A methionine on a helix of the target, a bacterial carrier domain-containing protein, marked one end of the binding site. Beside it ran a nonpolar strip of leucine, isoleucine and valine, bordered by charged side chains. A 90-residue minibinder lay across this surface. All structures and binding outcomes described here were computed by a model, and none was measured in an assay.

Target sequence: MEIKEKLALLEEEVLDMAAGELKPETALEDIDTWDSMAALSLIVLMEDKFSKKLTRDNLRTFVTVQDILNFMG

Starting binder: SSLEERLEAEKPKLAEIAEKVVESKIEDEEDKEELRKAAEYLRKAEVNEVKAVNRLIAVLRYLARKHGVEILNQVIEFAEDFKESLKALN

Backbone model:
Amino acid sequence: MEIKEKLALLEEEVLDMAAGELKPETALEDIDTWDSMAALSLIVLMEDKFSKKLTRDNLRTFVTVQDILNFMG
Amino acid sequence: SSLEERLEAEKPKLAEIAEKVVESKIEDEEDKEELRKAAEYLRKAEVNEVKAVNRLIAVLRYLARKHGVEILNQVIEFAEDFKESLKALN
């Protein structure tokens, strides 16, 4: 999956953001919609679309969107 | 308060996520309906929110065990955290 497709999934399904707003270098703490429910949505997305088992411990290490993209593989 | 506002925004999202996961992972219609009822009860709860979350958690635990759906354990974990935050308002 191309990087801009991955970003679009995050914008639409996790963060409720407009298309094209998200950059790999964006800090998660700077995203207004990054809350615990967004984190849960991300965990579900990782399993459904990427077959990855993201945990809360993994999430604690994430600082930027790039960290999410790296986990996606 | 800002905690109270945050939890009010999170309540419908938790209900929605629980429904989405169960709808996608479980085929049994009666089981899906029981989850929908618990989710709707949570959405409408005003004074008994902790009771509503406990009810949702009970249904989710039952479904996770019956159907072997591991991702529901993550949903349960977030619901438990939401419940603890509700208790902190008192």

The binder's helix 1 covered the target's M37, L40 and V44, with salt bridges to D35 and D48. Its helix 4 covered L40 and I43, with salt bridges to K53 and R56. Each trial altered the best binder so far, the incumbent, and was compared with it.

When introduced into the starting binder, E70->W improved predicted binding. The glutamate, on helix 4, had formed a salt bridge with the target's K53, whereas tryptophan packed against both K53 and E47. Charged side chains have nonpolar stems, and covering them with a broad ring probably outweighed the lost ion pair. The binder's I71 also left E47, and its Q74 lost a hydrogen bond to the backbone of target L54. The variant became the incumbent.

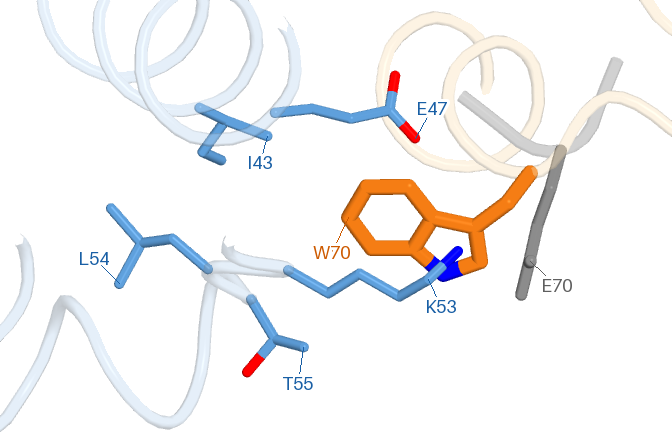
E70->W near target I43, E47 and K53, with the old side chain gray, the new one orange and the target's residues blue. Throughout, dashed lines are the polar contacts of just the one model drawn; the text goes by what most predictions agree on, which may be fewer bonds.

In the next trial, D81->N sharply lowered predicted binding and was discarded. The aspartate, on helix 4, had paired with the target's R56, and with asparagine the model could not place the binder reliably. Since the two side chains are nearly alike in size, the missing charge was the likely cause.

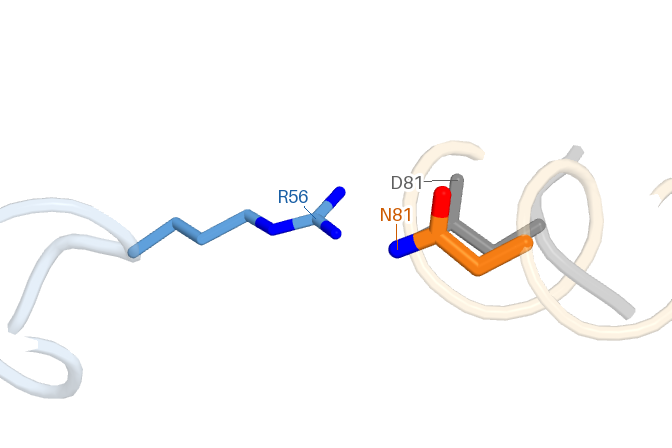
D81->N beside target R56.

The predicted change in binding for K13->L was a large decrease. This helix 1 lysine had lain against the target's M37 and, in the starting design, paired with D35. Leucine offered less reach and no charge, which may explain why no dependable arrangement emerged. Lysine stayed.

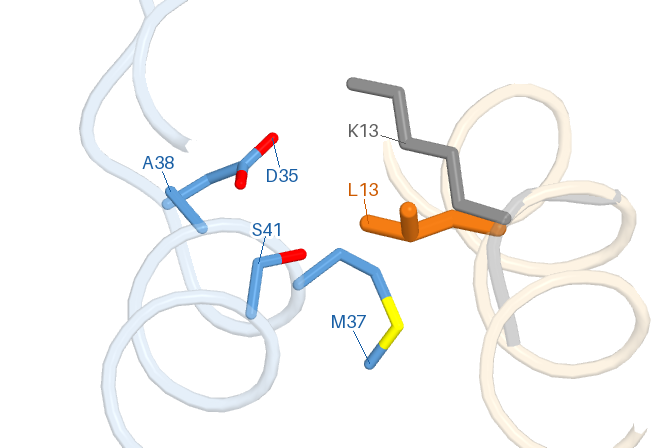
K13->L, laid onto the earlier design's pose, near target D35 and M37.

Placed one turn along helix 1, I17->M severely impaired modelled binding. Isoleucine had rested on the target's M37 and L40, while the methionine variant had no well-defined position on the target. A compact, branched side chain apparently fitted better than a flexible one, and it was retained.

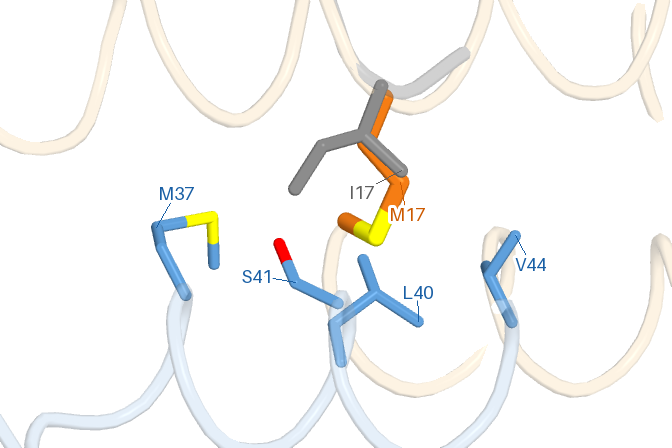
I17->M, laid onto the earlier design's pose, near target M37 and L40.

The neighboring substitution L14->W greatly lowered expected binding and was dropped. Leucine had only grazed the target's M37 and L40, and with tryptophan the pose became uncertain. The large ring may have crowded the interface or the binder's own helices.

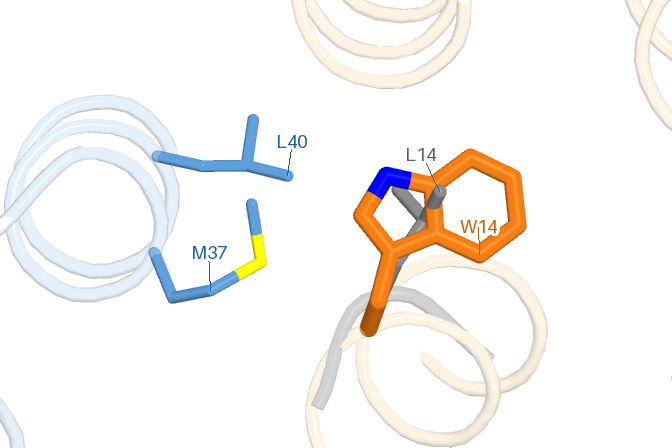
L14->W beside target M37 and L40.

For W70->Y, the model predicted a decrease in binding. Tyrosine kept no steady hold on the target's E47 and K53, perhaps because a single ring covers less surface. The binder's I71 shifted from target I43 to E47, and its K25 lost a salt bridge to E47. Tryptophan remained.

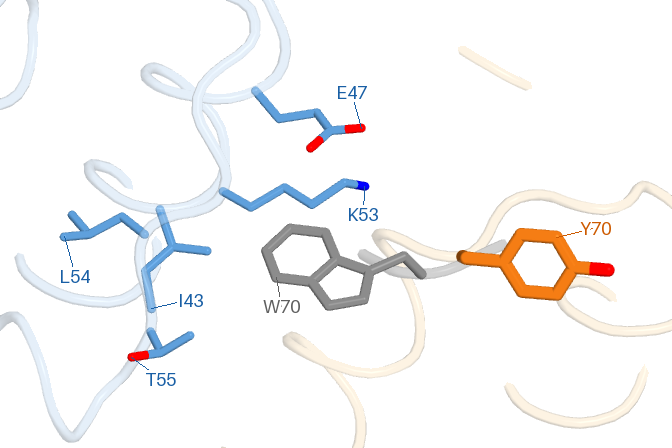
W70->Y near target I43, E47 and K53.

When introduced into helix 1, E10->Q improved predicted binding. The glutamate had packed on the target's M37 but sat close to the like charge of D35. Glutamine kept the packing and added a hydrogen bond to target S36, so the amide plausibly replaced a repulsion with a favorable contact. It was carried forward.

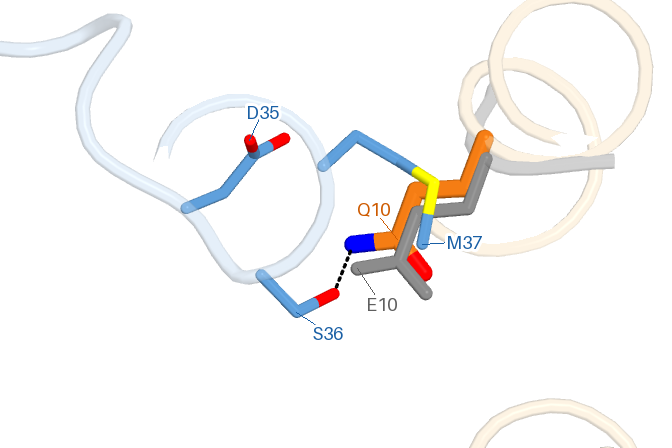
E10->Q beside target D35, S36 and M37.

Together, E33->R + V75->I raised modelled binding, and both joined the incumbent. Position 33, on helix 2, made no lasting target contact with either residue. Position 75, on helix 4, packed against the target's L40 before and after. Isoleucine's extra carbon may have filled that contact better, but neither substitution was tested alone.

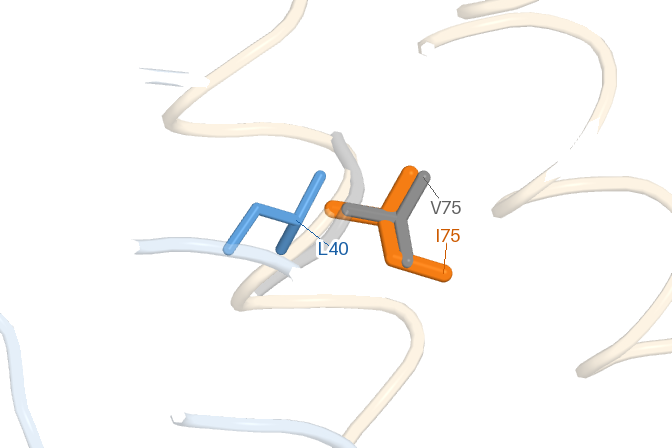
V75->I against target L40.

The computed effect of K13->R + F78->Y was a large decrease in binding, and neither was kept. Arginine maintained the packing on the target's M37 and formed a salt bridge with D35. Tyrosine, on helix 4, touched the same target residues as phenylalanine: S36, A39, L40, I43 and R56. Burying its hydroxyl may have been costly, though this trial could not separate the two substitutions.

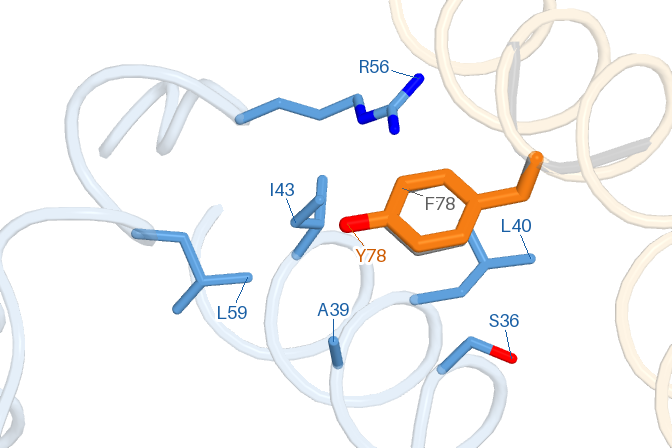
F78->Y among target S36, A39, L40, I43 and R56.

Introduced as a pair, S24->N + S85->E improved predicted binding and were adopted. Neither position, on helices 1 and 4 respectively, touched the target steadily before or after. The binder's Q10 gained a hydrogen bond to target D35, suggesting an indirect adjustment that could not be assigned to either substitution.

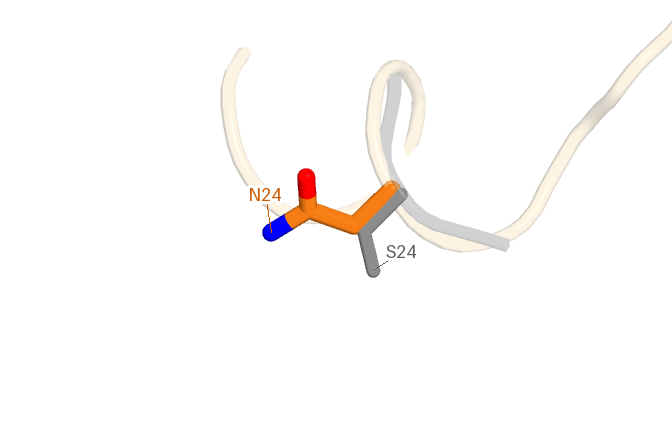
S24->N, with no target residue close enough to be drawn.

On helix 2, K44->N sharply lowered expected binding and was rejected. Neither lysine nor asparagine had a stable contact with the target, so the interface did not explain the result. Asparagine's poor fit to helices may have contributed.

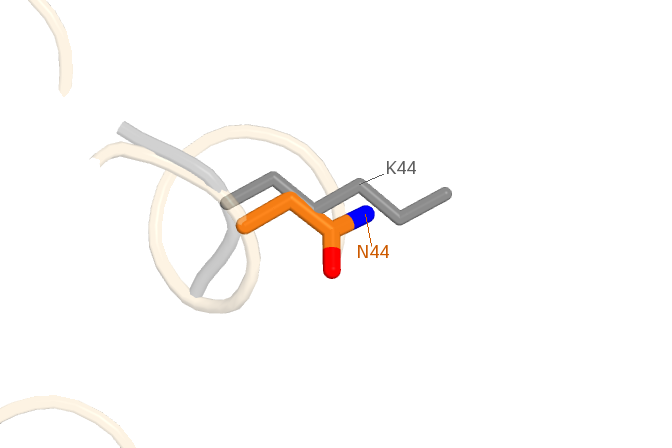
K44->N, with no target residue within drawing range.

The predicted change for W70->D was a steep fall in binding. Tryptophan by then covered the target's I43, E47 and K53, whereas aspartate scarcely reached K53. The binder's I71 regained its contact with E47, and Q74 its bond to the L54 backbone, without making up the loss. A short acid presumably covered too little and may have been repelled by E47. Tryptophan was kept.

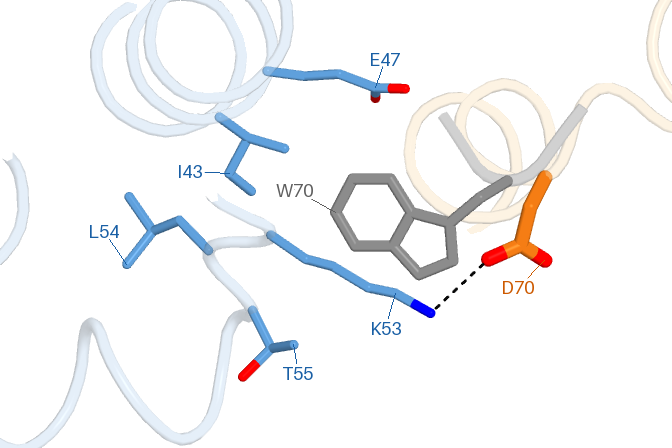
W70->D near target I43, E47 and K53.

When introduced into the incumbent, K13->N greatly impaired modelled binding and was set aside. Asparagine still touched the target's M37, as did the binder's F78 now. However, Q10 lost its bond to target D35, L14 left M37, and K25 lost its salt bridge to D48. As with leucine, a shorter, uncharged residue seemed to unsettle helix 1.

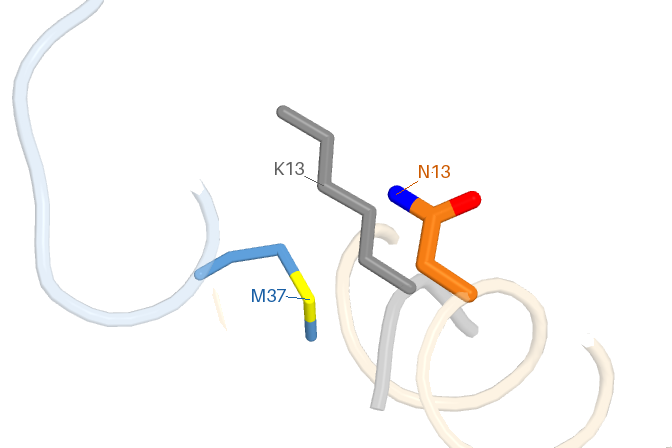
K13->N beside target M37.

In combination, L3->R + E34->D lowered predicted binding, and both were dropped. These positions, on helices 1 and 2, lay outside the interface in both designs, leaving the decline unexplained by contacts.

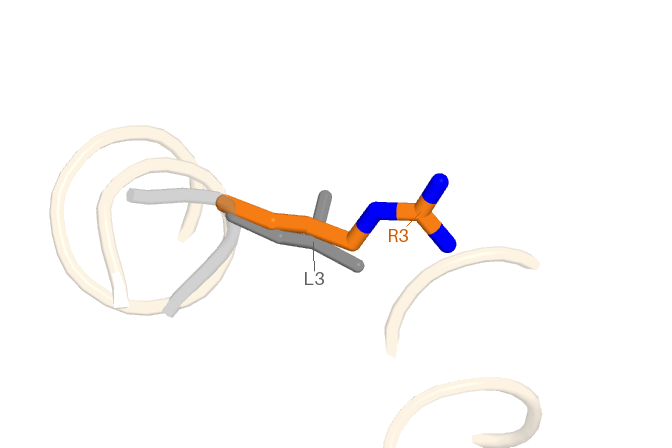
L3->R, with no target residue near enough to be drawn.

For N54->E, the computed change was an increase in binding, and the variant became the incumbent. Neither side chain on helix 3 engaged the target steadily. Glutamate suits helices better than asparagine and may have stabilized the binder, but the contacts supplied no reason.

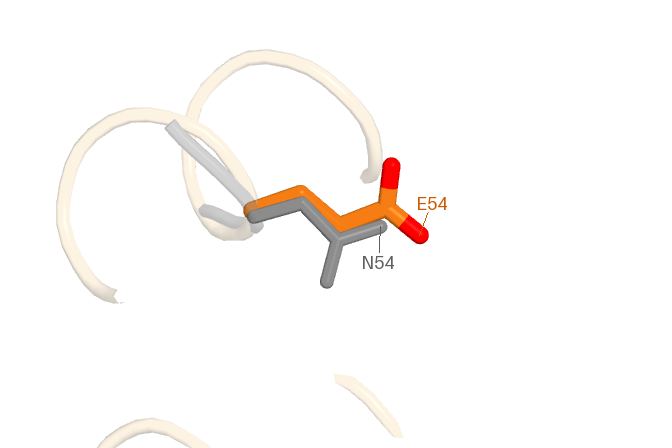
N54->E, with no target residue in drawing range.

Introduced alone, K13->R had essentially no effect on predicted binding, and lysine stayed. Both residues packed against the target's M37, and both are long and positive, unlike leucine and asparagine. This pointed to F78->Y as the probable cause of the earlier pair's decline, although the incumbent had since changed.

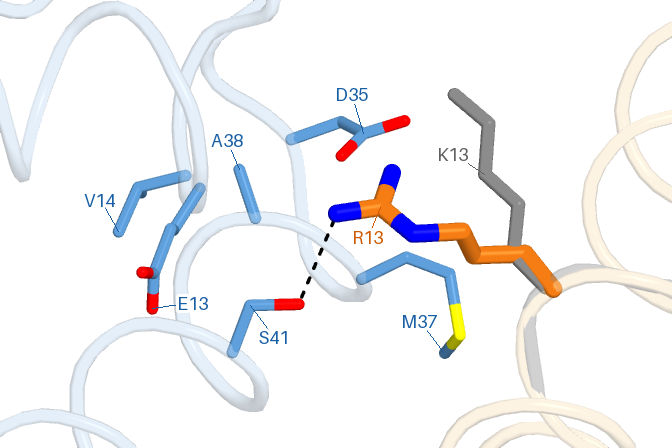
K13->R near target D35 and M37.

Repeated in this later incumbent, W70->Y lowered modelled binding and was not retained. Tyrosine packed on the target's K53 but gave up I43 and E47. The binder's I71 returned to E47 and its Q74 to the L54 backbone, yet the smaller ring again appeared to cover too little.

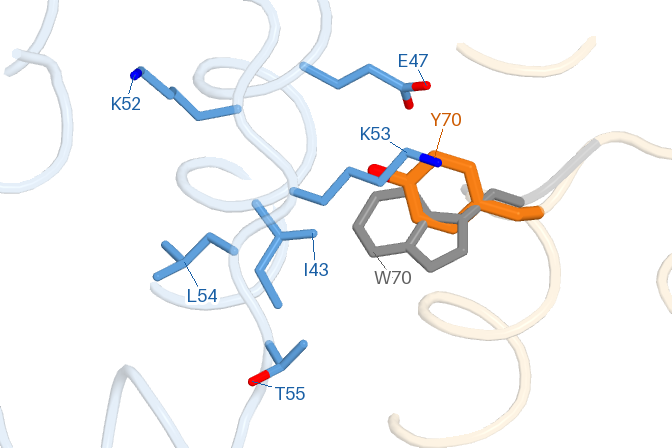
W70->Y in the later incumbent, near target I43, E47 and K53.

The expected effect of L14->F + E77->A was a large decrease in binding, and the pair was discarded. Phenylalanine extended the contact of position 14 from target M37 to L40, while the binder's I75 lost L40. On helix 4, alanine only brushed the target's R56, against which glutamate had packed. Crowding by the ring, loss of the acid, or both could have been responsible.

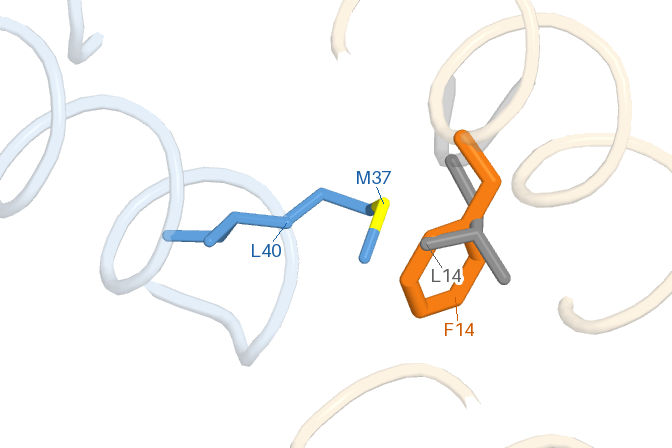
L14->F beside target M37 and L40.

The best design overall carried E10->Q + S24->N + E33->R + N54->E + E70->W + V75->I + S85->E. It was predicted to bind far better than the starting binder, with a confidently modelled interface.

Final binder: SSLEERLEAQKPKLAEIAEKVVENKIEDEEDKRELRKAAEYLRKAEVNEVKAVERLIAVLRYLARKHGVWILNQIIEFAEDFKEELKALN

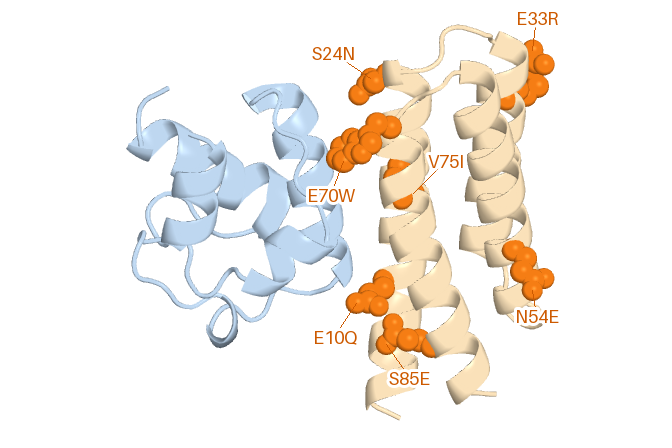
The final complex, with the target pale blue, the binder pale orange and the side chains that differ from the start as orange spheres.

The predictions favored a close-fitting nonpolar center over the target's M37, L40, I43 and V44, supplied by the binder's L14, I17, V21, I71, I75 and F78. Tryptophan at 14 and methionine at 17 were disfavored, as probably was tyrosine at 78. Position 70 rewarded breadth, with tryptophan across target I43, E47 and K53 preferred to tyrosine or either acid.

Around that center, the predictions favored a neutral amide at binder position 10, facing target D35 and S36, and a long, positive side chain at 13, over M37. The target's R56 called for a negative charge at 81, with E77 alongside, while the binder's K25 paired with target E47 and D48 throughout the final interface's acidic edge. Shorter, uncharged residues at 13 and a neutralized 81 were best avoided. Away from the interface, the model preferred lysine at 44 and glutamate at 54 to asparagine, for reasons the contacts did not reveal.